# Designing a minibinder against shikimate kinase

The target is shikimate kinase from Methylococcaceae bacterium TMED69, an enzyme that phosphorylates shikimate using ATP.

Target sequence: MLIKSVIGKVTKSITIIGPMGAGKTTVGLGLSRALGFDFIDMDKEIEKSTGAEISWIFEKEGETGFRKREKKLLNDLSRKVNIVVSTGGGIISDKENRETLKNFSTVFFLMCEPQTSLKRTKNDQNRPLLLNTNRLEKLKELYEKRKSAYSYTAHYTIDVNKMSSKAAINKILTVLKNGQS

The binder is a 65-residue protein with three helices.

Starting design: DEEEEDLDLDELVERISDLLMMPYEIGEPPDASQRREYRRIRRETKKAKDDGDMDELRRILRRFQ

Predicted structure:
């Protein structure tokens, strides 16, 4: 564990961006424990502040209502120190959000290809799932639309396609140690 | 296979949460019947998480559709 050698050198909050299935919350939680930082899952925080599940917010207020709440929360978090934040996959779609993320935090993009994302969100070990080709194509389209924004917003990219969450955590901690020395 | 058994509690919960959100993310929101099933799965997942019941979380993950 690199806790002591990293804690004294980390001066910014950390944010984790990337598509669903990349393991953002698990990685973020592990980082917060290793760094002694508070952990914020933005989707959970929106649920807490509204008293409603994210899916219900989408159904009642649409995507526009959700994105407004997401932006407000991000702005509030940007004034905090020593936090690790896991974000929703679409947070980077808004230009102001991208700039806020880059300015207040060190941004890690967990790069995860759509096919890996689909495998991680379905668990059919005994055969390749009856992949819904429509779903895979939609995930590909979504990733292609977002890919440039992830790359622009990130200070560091971690390829998690063949990497466990534990390995990703350790790699990020190593980058933080080296990048701040 | 062995990947599921290697996941810790947080990883299992996150994968179930991602599965529940996928229809909204790809623009295929669940219909009323599916939403009732999703609410049931959320309740079961919360109970299993609170109980630390890894086997139940694995069972939910395997049967989720």
């Amino acid at each position: 564990m690199l806790i002591k050698s990293v804690i004294g050198k980390v001066t910014k909050s950390i944010t984790i961006i990337g598509p669903m299935g990349a393991g953002k919350t698990t990685v973020g939680l592990g980082l917060s424990r290793a760094l002694g930082f508070d952990f914020i899952d933005m989707d959970k925080e929106i649920e807490k502040s509204t008293g409603a599940e994210i899916s219900w917010i989408f159904e009642k207020e649409g995507e526009t209502g959700f994105r407004k709440r997401e932006k407000k929360l991000l702005n509030d978090l940007s004034r905090k120190v020593n936090i690790v934040v896991s974000t929703g996959g679409g947070i980077i779609s808004d230009k102001e959000n991208r700039e806020t993320l880059k300015n207040f935090s060190t941004v890690f993009f967990l790069m995860c290809e759509p096919q890996t994302s689909l495998k991680r969100t379905k668990n059919d070990q005994n055969r390749p799932l009856l992949l819904n080709t429509n779903r895979l194509e939609k995930l590909k389209e979504l990733y292609e639309k977002r890919k440039s924004a992830y790359s622009y917003t990130a200070h560091y990219t971690i390829d998690v396609n063949k990497m466990s969450s534990k390995a990703a955590i350790n790699k990020i901690l190593t980058v933080l140690k080296n990048g701040q020395s | 296979d062995e990947e599921e058994e290697d996941l810790d509690l947080d990883e299992l919960v996150e994968r179930i949460s991602d599965l529940l959100m996928m229809p909204y993310e790809i623009g295929e929101p669940p219909d009323a019947s599916q939403r009732r099933e999703y609410r049931r799965i959320r309740r079961e997942t919360k109970k299993a998480k609170d109980d630390g019941d890894m086997d139940e979380l694995r069972r939910i993950l395997r049967r989720f559709q």

The site includes the target's glycine-rich stretch from M20 to T26, helical residues from D43 to E59, and a lysine- and arginine-rich region from S117 to R146. Every structure and effect on binding described here comes from computation, not experiment. Each variant is made from, and compared with, the best design so far, called the reference.

## The end of helix 1 and beyond

Problem: Is the binder predicted to be worse than the reference after I to V at position 26?

Solution: No, it is predicted to bind better, and becomes the reference. At the end of helix 1, I26 rests against the target's R135, K138 and L139; the smaller valine keeps the latter two. Binder R15 and L19 move from target R120 and T121 onto L118, so the trimmed side chain may let the helix settle differently.

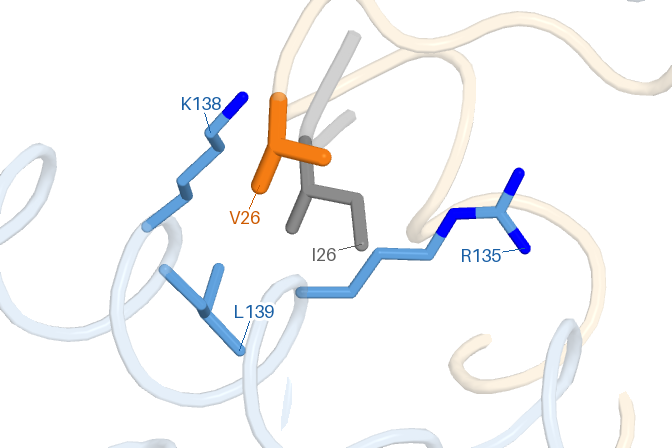
I to V at position 26 beside target R135, K138 and L139, with the old side chain gray, the new one orange and target residues blue. The close-ups each come from a single predicted structure, whose polar contacts are dashed; the text follows the consensus of the predictions, so the two can differ.

Problem: Do M to Y at position 22, E to Q at 28 and Y to V at 38 push predicted affinity up or down?

Solution: Far down, with no reliable bound structure. In the reference, binder M22 nestles among target M20, L131, L136 and L139, loop residue E28 pairs with R135 and K138, and Y38 covers L130. Crowding, lost charge or lost hydrophobic contact could each contribute.

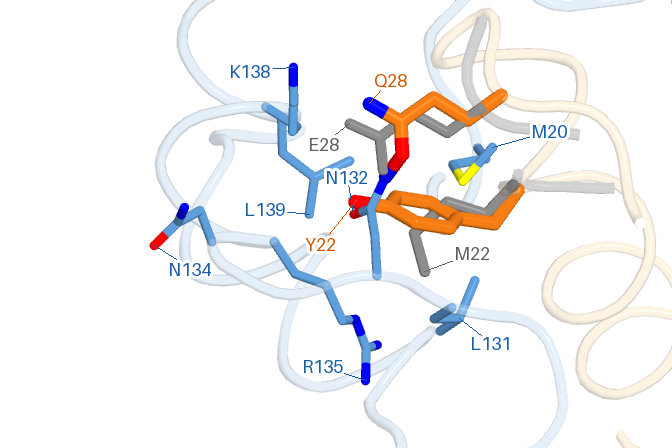
M to Y at position 22 and E to Q at 28, with target M20, L131, R135, K138 and L139.

Problem: Comment on whether D to N at position 31, R to A at 35 and R to Q at 62 favour predicted binding.

Solution: They strongly disfavour it. Binder positions 31 and 62 have little target contact before or after. Alanine cannot keep the salt bridge from R35, in helix 2, to target E59, which is the likeliest cost.

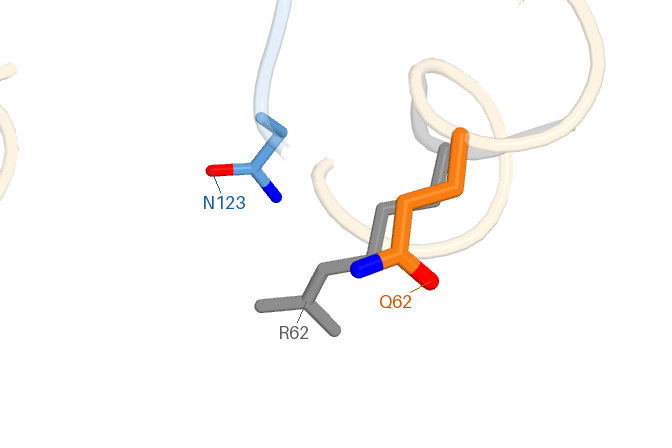
R to Q at position 62, with target N123.

## Helix 1 and the chain ends

Problem: Is the binder predicted to improve with E to D at position 2 and S to R at 17?

Solution: It appears not; predicted binding worsens. Binder position 2 stays clear of the target. Unlike serine, R17 reaches target D41 for a salt bridge, but it also approaches the positive K44, which may offset the gain.

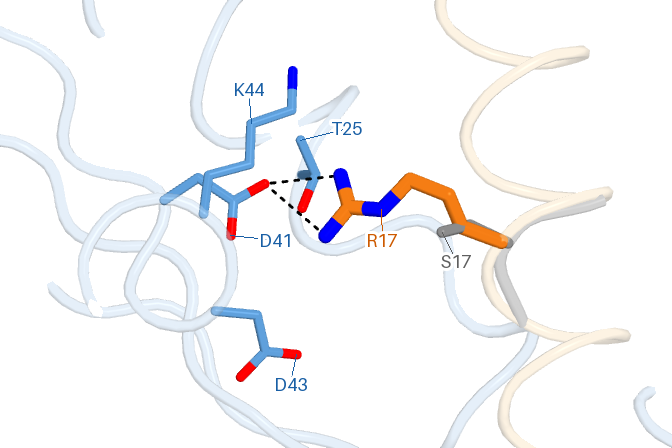
S to R at position 17, with target D41, D43 and K44.

Problem: With E to D at position 14, M to R at 21 and Q to M at 65, is the variant expected to hold the target more tightly?

Solution: Seemingly not; its predicted grip loosens greatly, and its placement becomes uncertain. Binder E14 hydrogen-bonds to the backbone of target K24, T25 and T26, which a shorter aspartate may struggle to reach. Arginine puts charge where M21 meets the target's hydrophobic I54 and F58, while the terminal Q65 has little contact to lose.

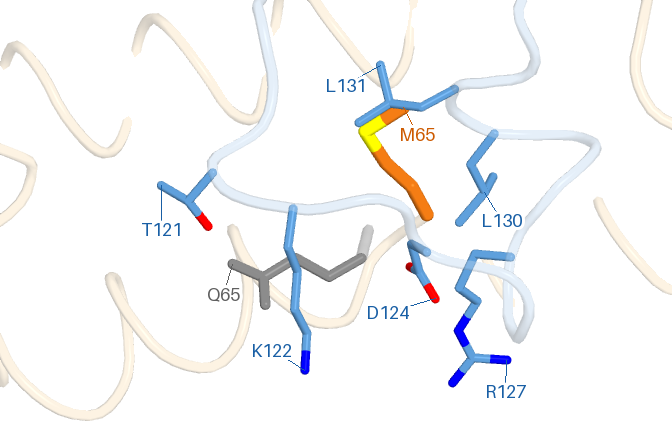
Q to M at position 65, laid onto the earlier design's pose, with target T121, K122 and D124.

Problem: Is the binder predicted to be worse after E to I at position 4, E to A at 28 and R to Q at 63?

Solution: Yes, far worse. Binder A28 gives up the salt bridges to target R135 and K138 and the hydrogen bond to N134. That probably outweighs removing R63's repulsion with target R127. Binder position 4 goes from marginal contact to none.

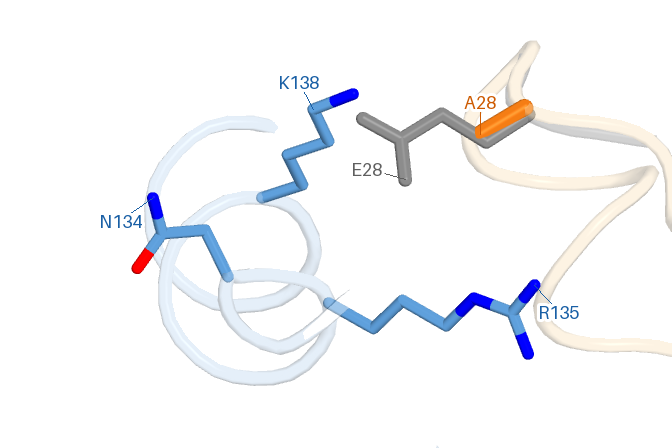
E to A at position 28, with target N134, R135 and K138.

## Helix 2 and its surroundings

Problem: I'd welcome your opinion on whether S to R at position 17 and R to Y at 42 push predicted affinity up or down.

Solution: Far down. Binder R17 gains salt bridges to target D41 and E47. Y42 trades arginine's bridge to target E53 for packing against it and a hydrogen bond to E47. Binder K49 and R15 now approach the target's K44 and R120, so repulsion may contribute.

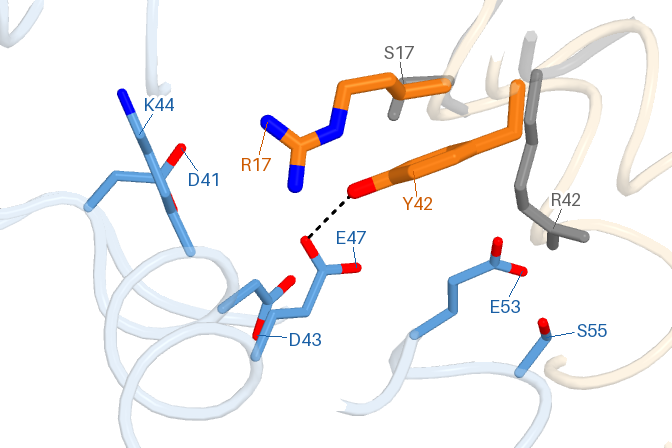
R to Y at position 42 and S to R at 17, with target D41, K44, E47 and E53.

Problem: Do R to Y at position 42 and Q to D at 65 favour or disfavour predicted binding?

Solution: They strongly disfavour it. Binder Y42 again exchanges the bridge to target E53 for packing and a hydrogen bond to E47. D65 only grazes target K122 and L130, apparently offering little in return.

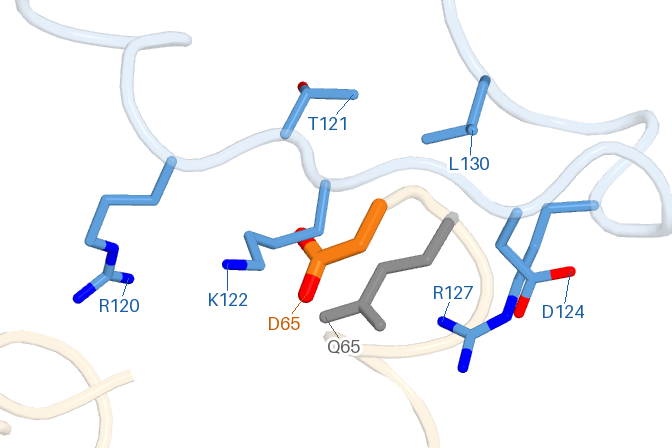
Q to D at position 65, with target K122, R127 and L130.

Problem: Is the binder predicted to improve with K to E at position 49?

Solution: It appears not; predicted binding worsens greatly. Neither side chain makes lasting contact with the target. Binder helix 1 loses touch with target L118 and L136, but the contacts do not explain so large a drop.

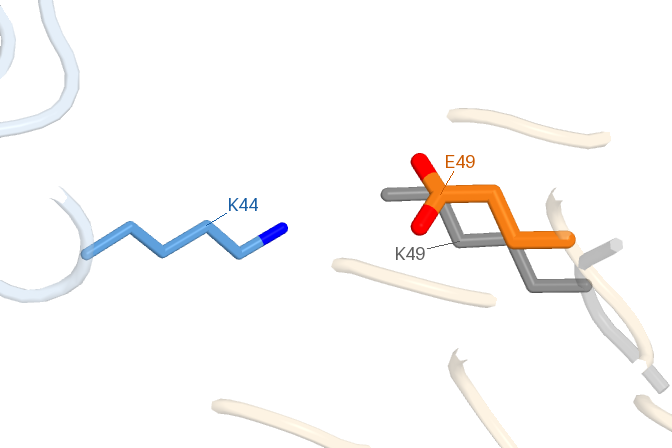
K to E at position 49, with target K44.

## Along the face of helix 1

Problem: With E to R at position 14, R to S at 15 and Y to E at 38, is a tighter hold expected?

Solution: Seemingly not; the predicted grip is far looser, with no dependable bound arrangement. Backbone NH groups like those of target K24 to T26 suit a carboxylate and should suit arginine poorly. The replacements also remove the binder side chains resting on target L118 and L130, so blame cannot be assigned.

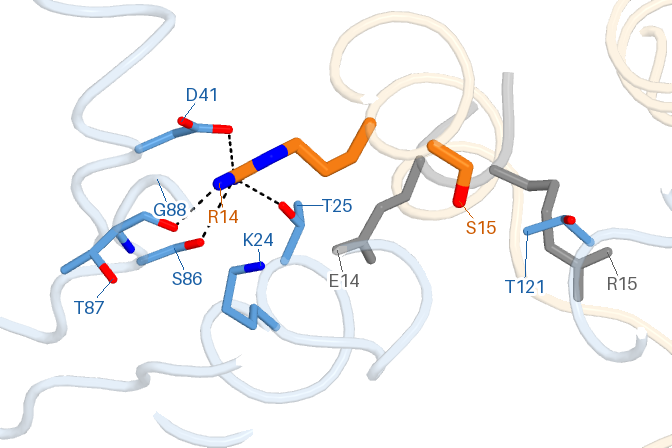
E to R at position 14 and R to S at 15, with target K24, T25 and T121.

Problem: Is the binder predicted to be worse after R to K at position 15, M to F at 21 and E to L at 25?

Solution: Yes, far worse, and no placement is convincing. In the reference, binder R15 contacts target S117 and L118, M21 meets I54 and F58, and E25 pairs with R146. Leucine cannot form that salt bridge, making it a plausible but unproven cause.

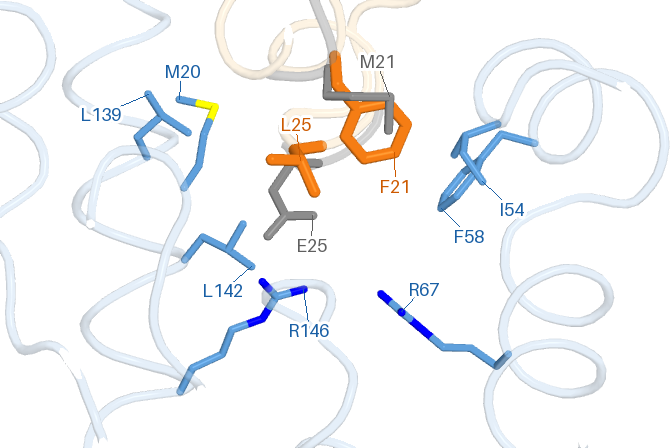
E to L at position 25 and M to F at 21, with target I54, F58, L142 and R146.

Problem: Does D to Q at position 10 push predicted affinity up or down?

Solution: Down. Binder D10 forms a salt bridge with target R33, whereas neutral glutamine lies against T26 and L29. Leaving R33 without a replacement partner may be the cost.

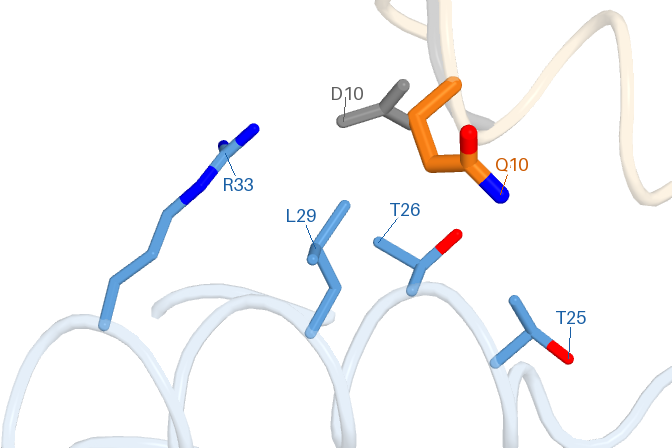
D to Q at position 10, with target T26, L29 and R33.

Problem: Comment on whether S to R at position 17, L to T at 19 and Q to D at 65 favour predicted binding.

Solution: They favour it, and all three enter the reference. The binder shifts, and its R17 bridges to target D41 and D43, though still near K44. Its T19 swaps leucine's packing on target L118 and L131 for a hydrogen bond to the K122 backbone, while D65 pairs with that lysine's charge. R17 and D65 both appear in earlier losing variants, so the shift may be what makes them useful.

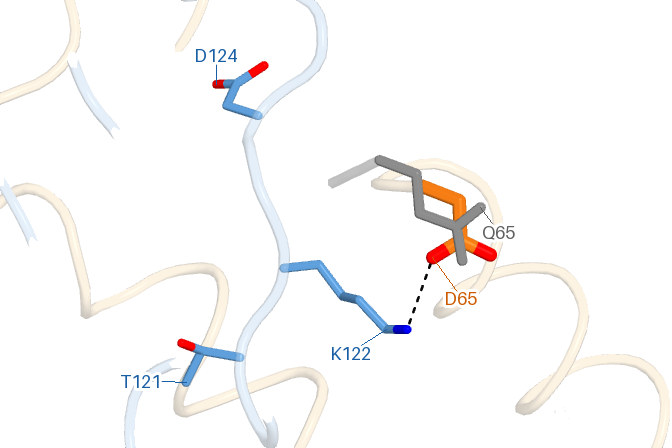
Q to D at position 65, with target T121, K122 and D124.

Problem: Is the binder predicted to improve with R to N at position 17 and P to D at 23?

Solution: It appears not; predicted binding worsens. Binder D23 gains a salt bridge to target R135, which proline only brushes. The short, neutral N17 loses the bridges to target D41 and D43, perhaps the greater effect.

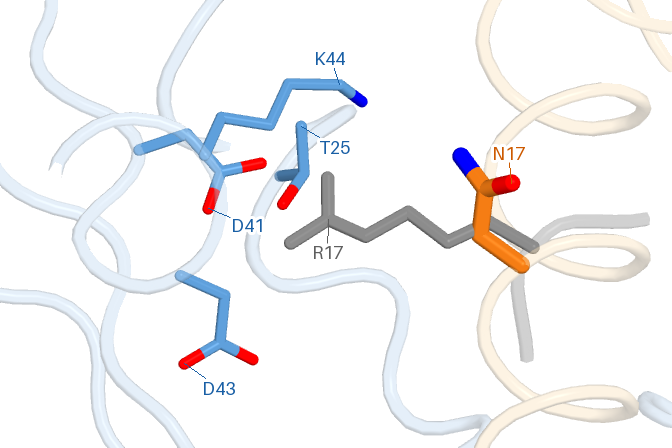
R to N at position 17, with target D41, D43 and K44.

Problem: With M to W at position 21 and D to N at 65, is the variant expected to hold on more tightly?

Solution: Seemingly not; its predicted grip stays similar, so the reference stands. Binder W21 extends methionine's contact with target I54 to M20, S55 and F58. N65 still touches target K122 but loses the salt bridge, so gain and loss may cancel.

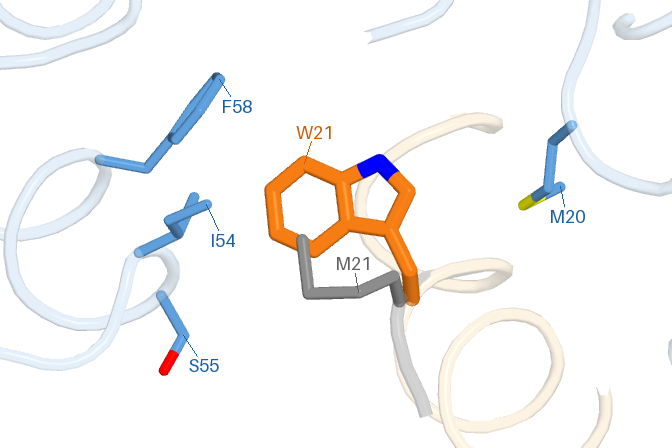
M to W at position 21, with target M20, I54, S55 and F58.

Problem: Is the binder predicted to be worse after E to L at position 11 and E to N at 25?

Solution: Yes, far worse. Binder L11 stays against target T26 but loses the hydrogen bond to S165. N25 keeps target M20 but loses L142 and the R146 salt bridge, again suggesting that a long acidic side chain suits this spot.

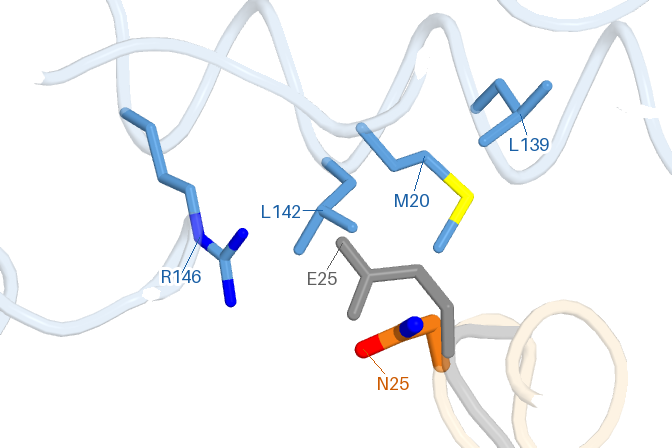
E to N at position 25, with target M20, L142 and R146.

## The flanks of the interface

Problem: Do R to Y at position 42 and K to E at 49 push predicted affinity up or down?

Solution: Up, and both join the reference. Binder Y42 rests on target E53 without arginine's salt bridge, while E49, unlike the lysine, reaches target K44 and pairs with it. Binder R17 switches from target D41 to E47. Both replacements fare badly on the earlier reference, so their value seems to depend on the surrounding charges and binder position.

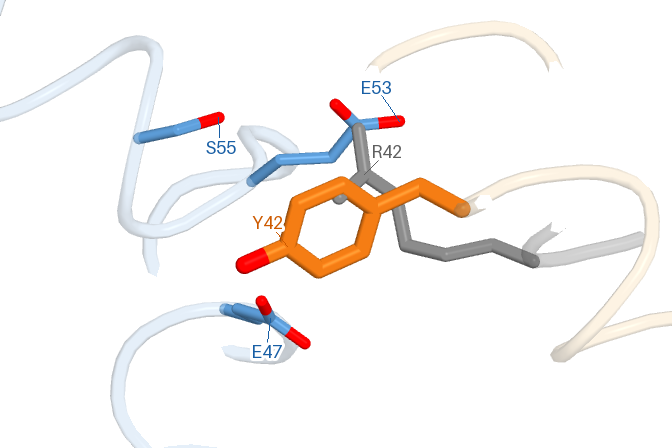
R to Y at position 42, with target E47, E53 and S55.

Problem: Comment on whether D to A at position 10 and L to Q at 61 favour predicted binding.

Solution: They favour it, and both are kept. Binder A10 loses the bridge to target R33, but binder D6 takes it over, which may explain the contrast with glutamine. Binder E4 moves from target K122 to K166, and Q61, in helix 3, leans on K122 as leucine does. Neither replacement is tested alone.

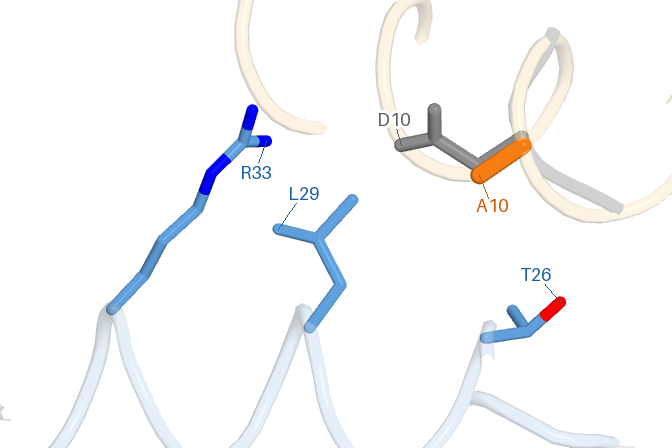
D to A at position 10, with target T26, L29 and R33.

## What the target wants

This last variant is the best overall, with a confidently modelled interface and far better predicted binding than the start.

Final design: DEEEEDLDLAELVERIRDTLMMPYEVGEPPDASQRREYRRIYRETKKAEDDGDMDELRRIQRRFD

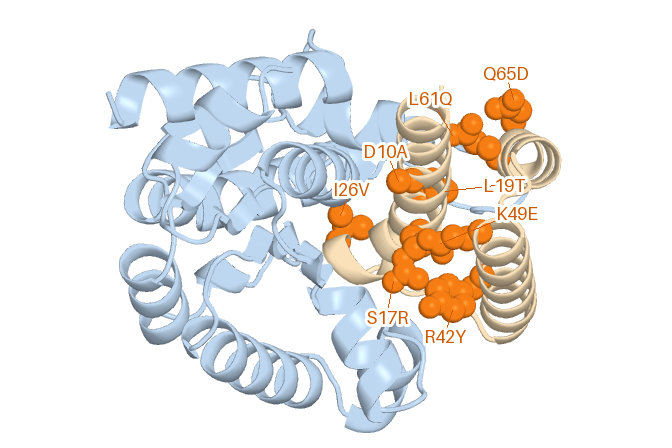
The final complex, with the target pale blue, the binder pale orange and side chains that differ from the start as orange spheres.

The predictions favour a helix 1 that presents acids to the target's glycine-rich stretch: E14 to the K24 to T26 backbone and D18 to G21. They also favour binder E25 facing target R146, E28 facing R135 and K138, and R35 facing E59. Every variant altering binder position 14, 25, 28 or 35 is predicted to be far worse, though always with other replacements present.

Hydrophobic side chains fill the space between: binder M21 against target I54 and F58, M22 against M20 and L139, a compact V26 against L139, and Y38 against L130. Binder T19 adds hydrogen bonding to the target backbone.

At the edges, the predictions favour matched charges in combination: binder R17 and E49, alongside Y42, near target E47 and K44; D65 near K122; and an acid within reach of R33. Avoid shortening or neutralising the central acids, leaving target arginines without partners, or assuming that a replacement behaves the same once its neighbours change.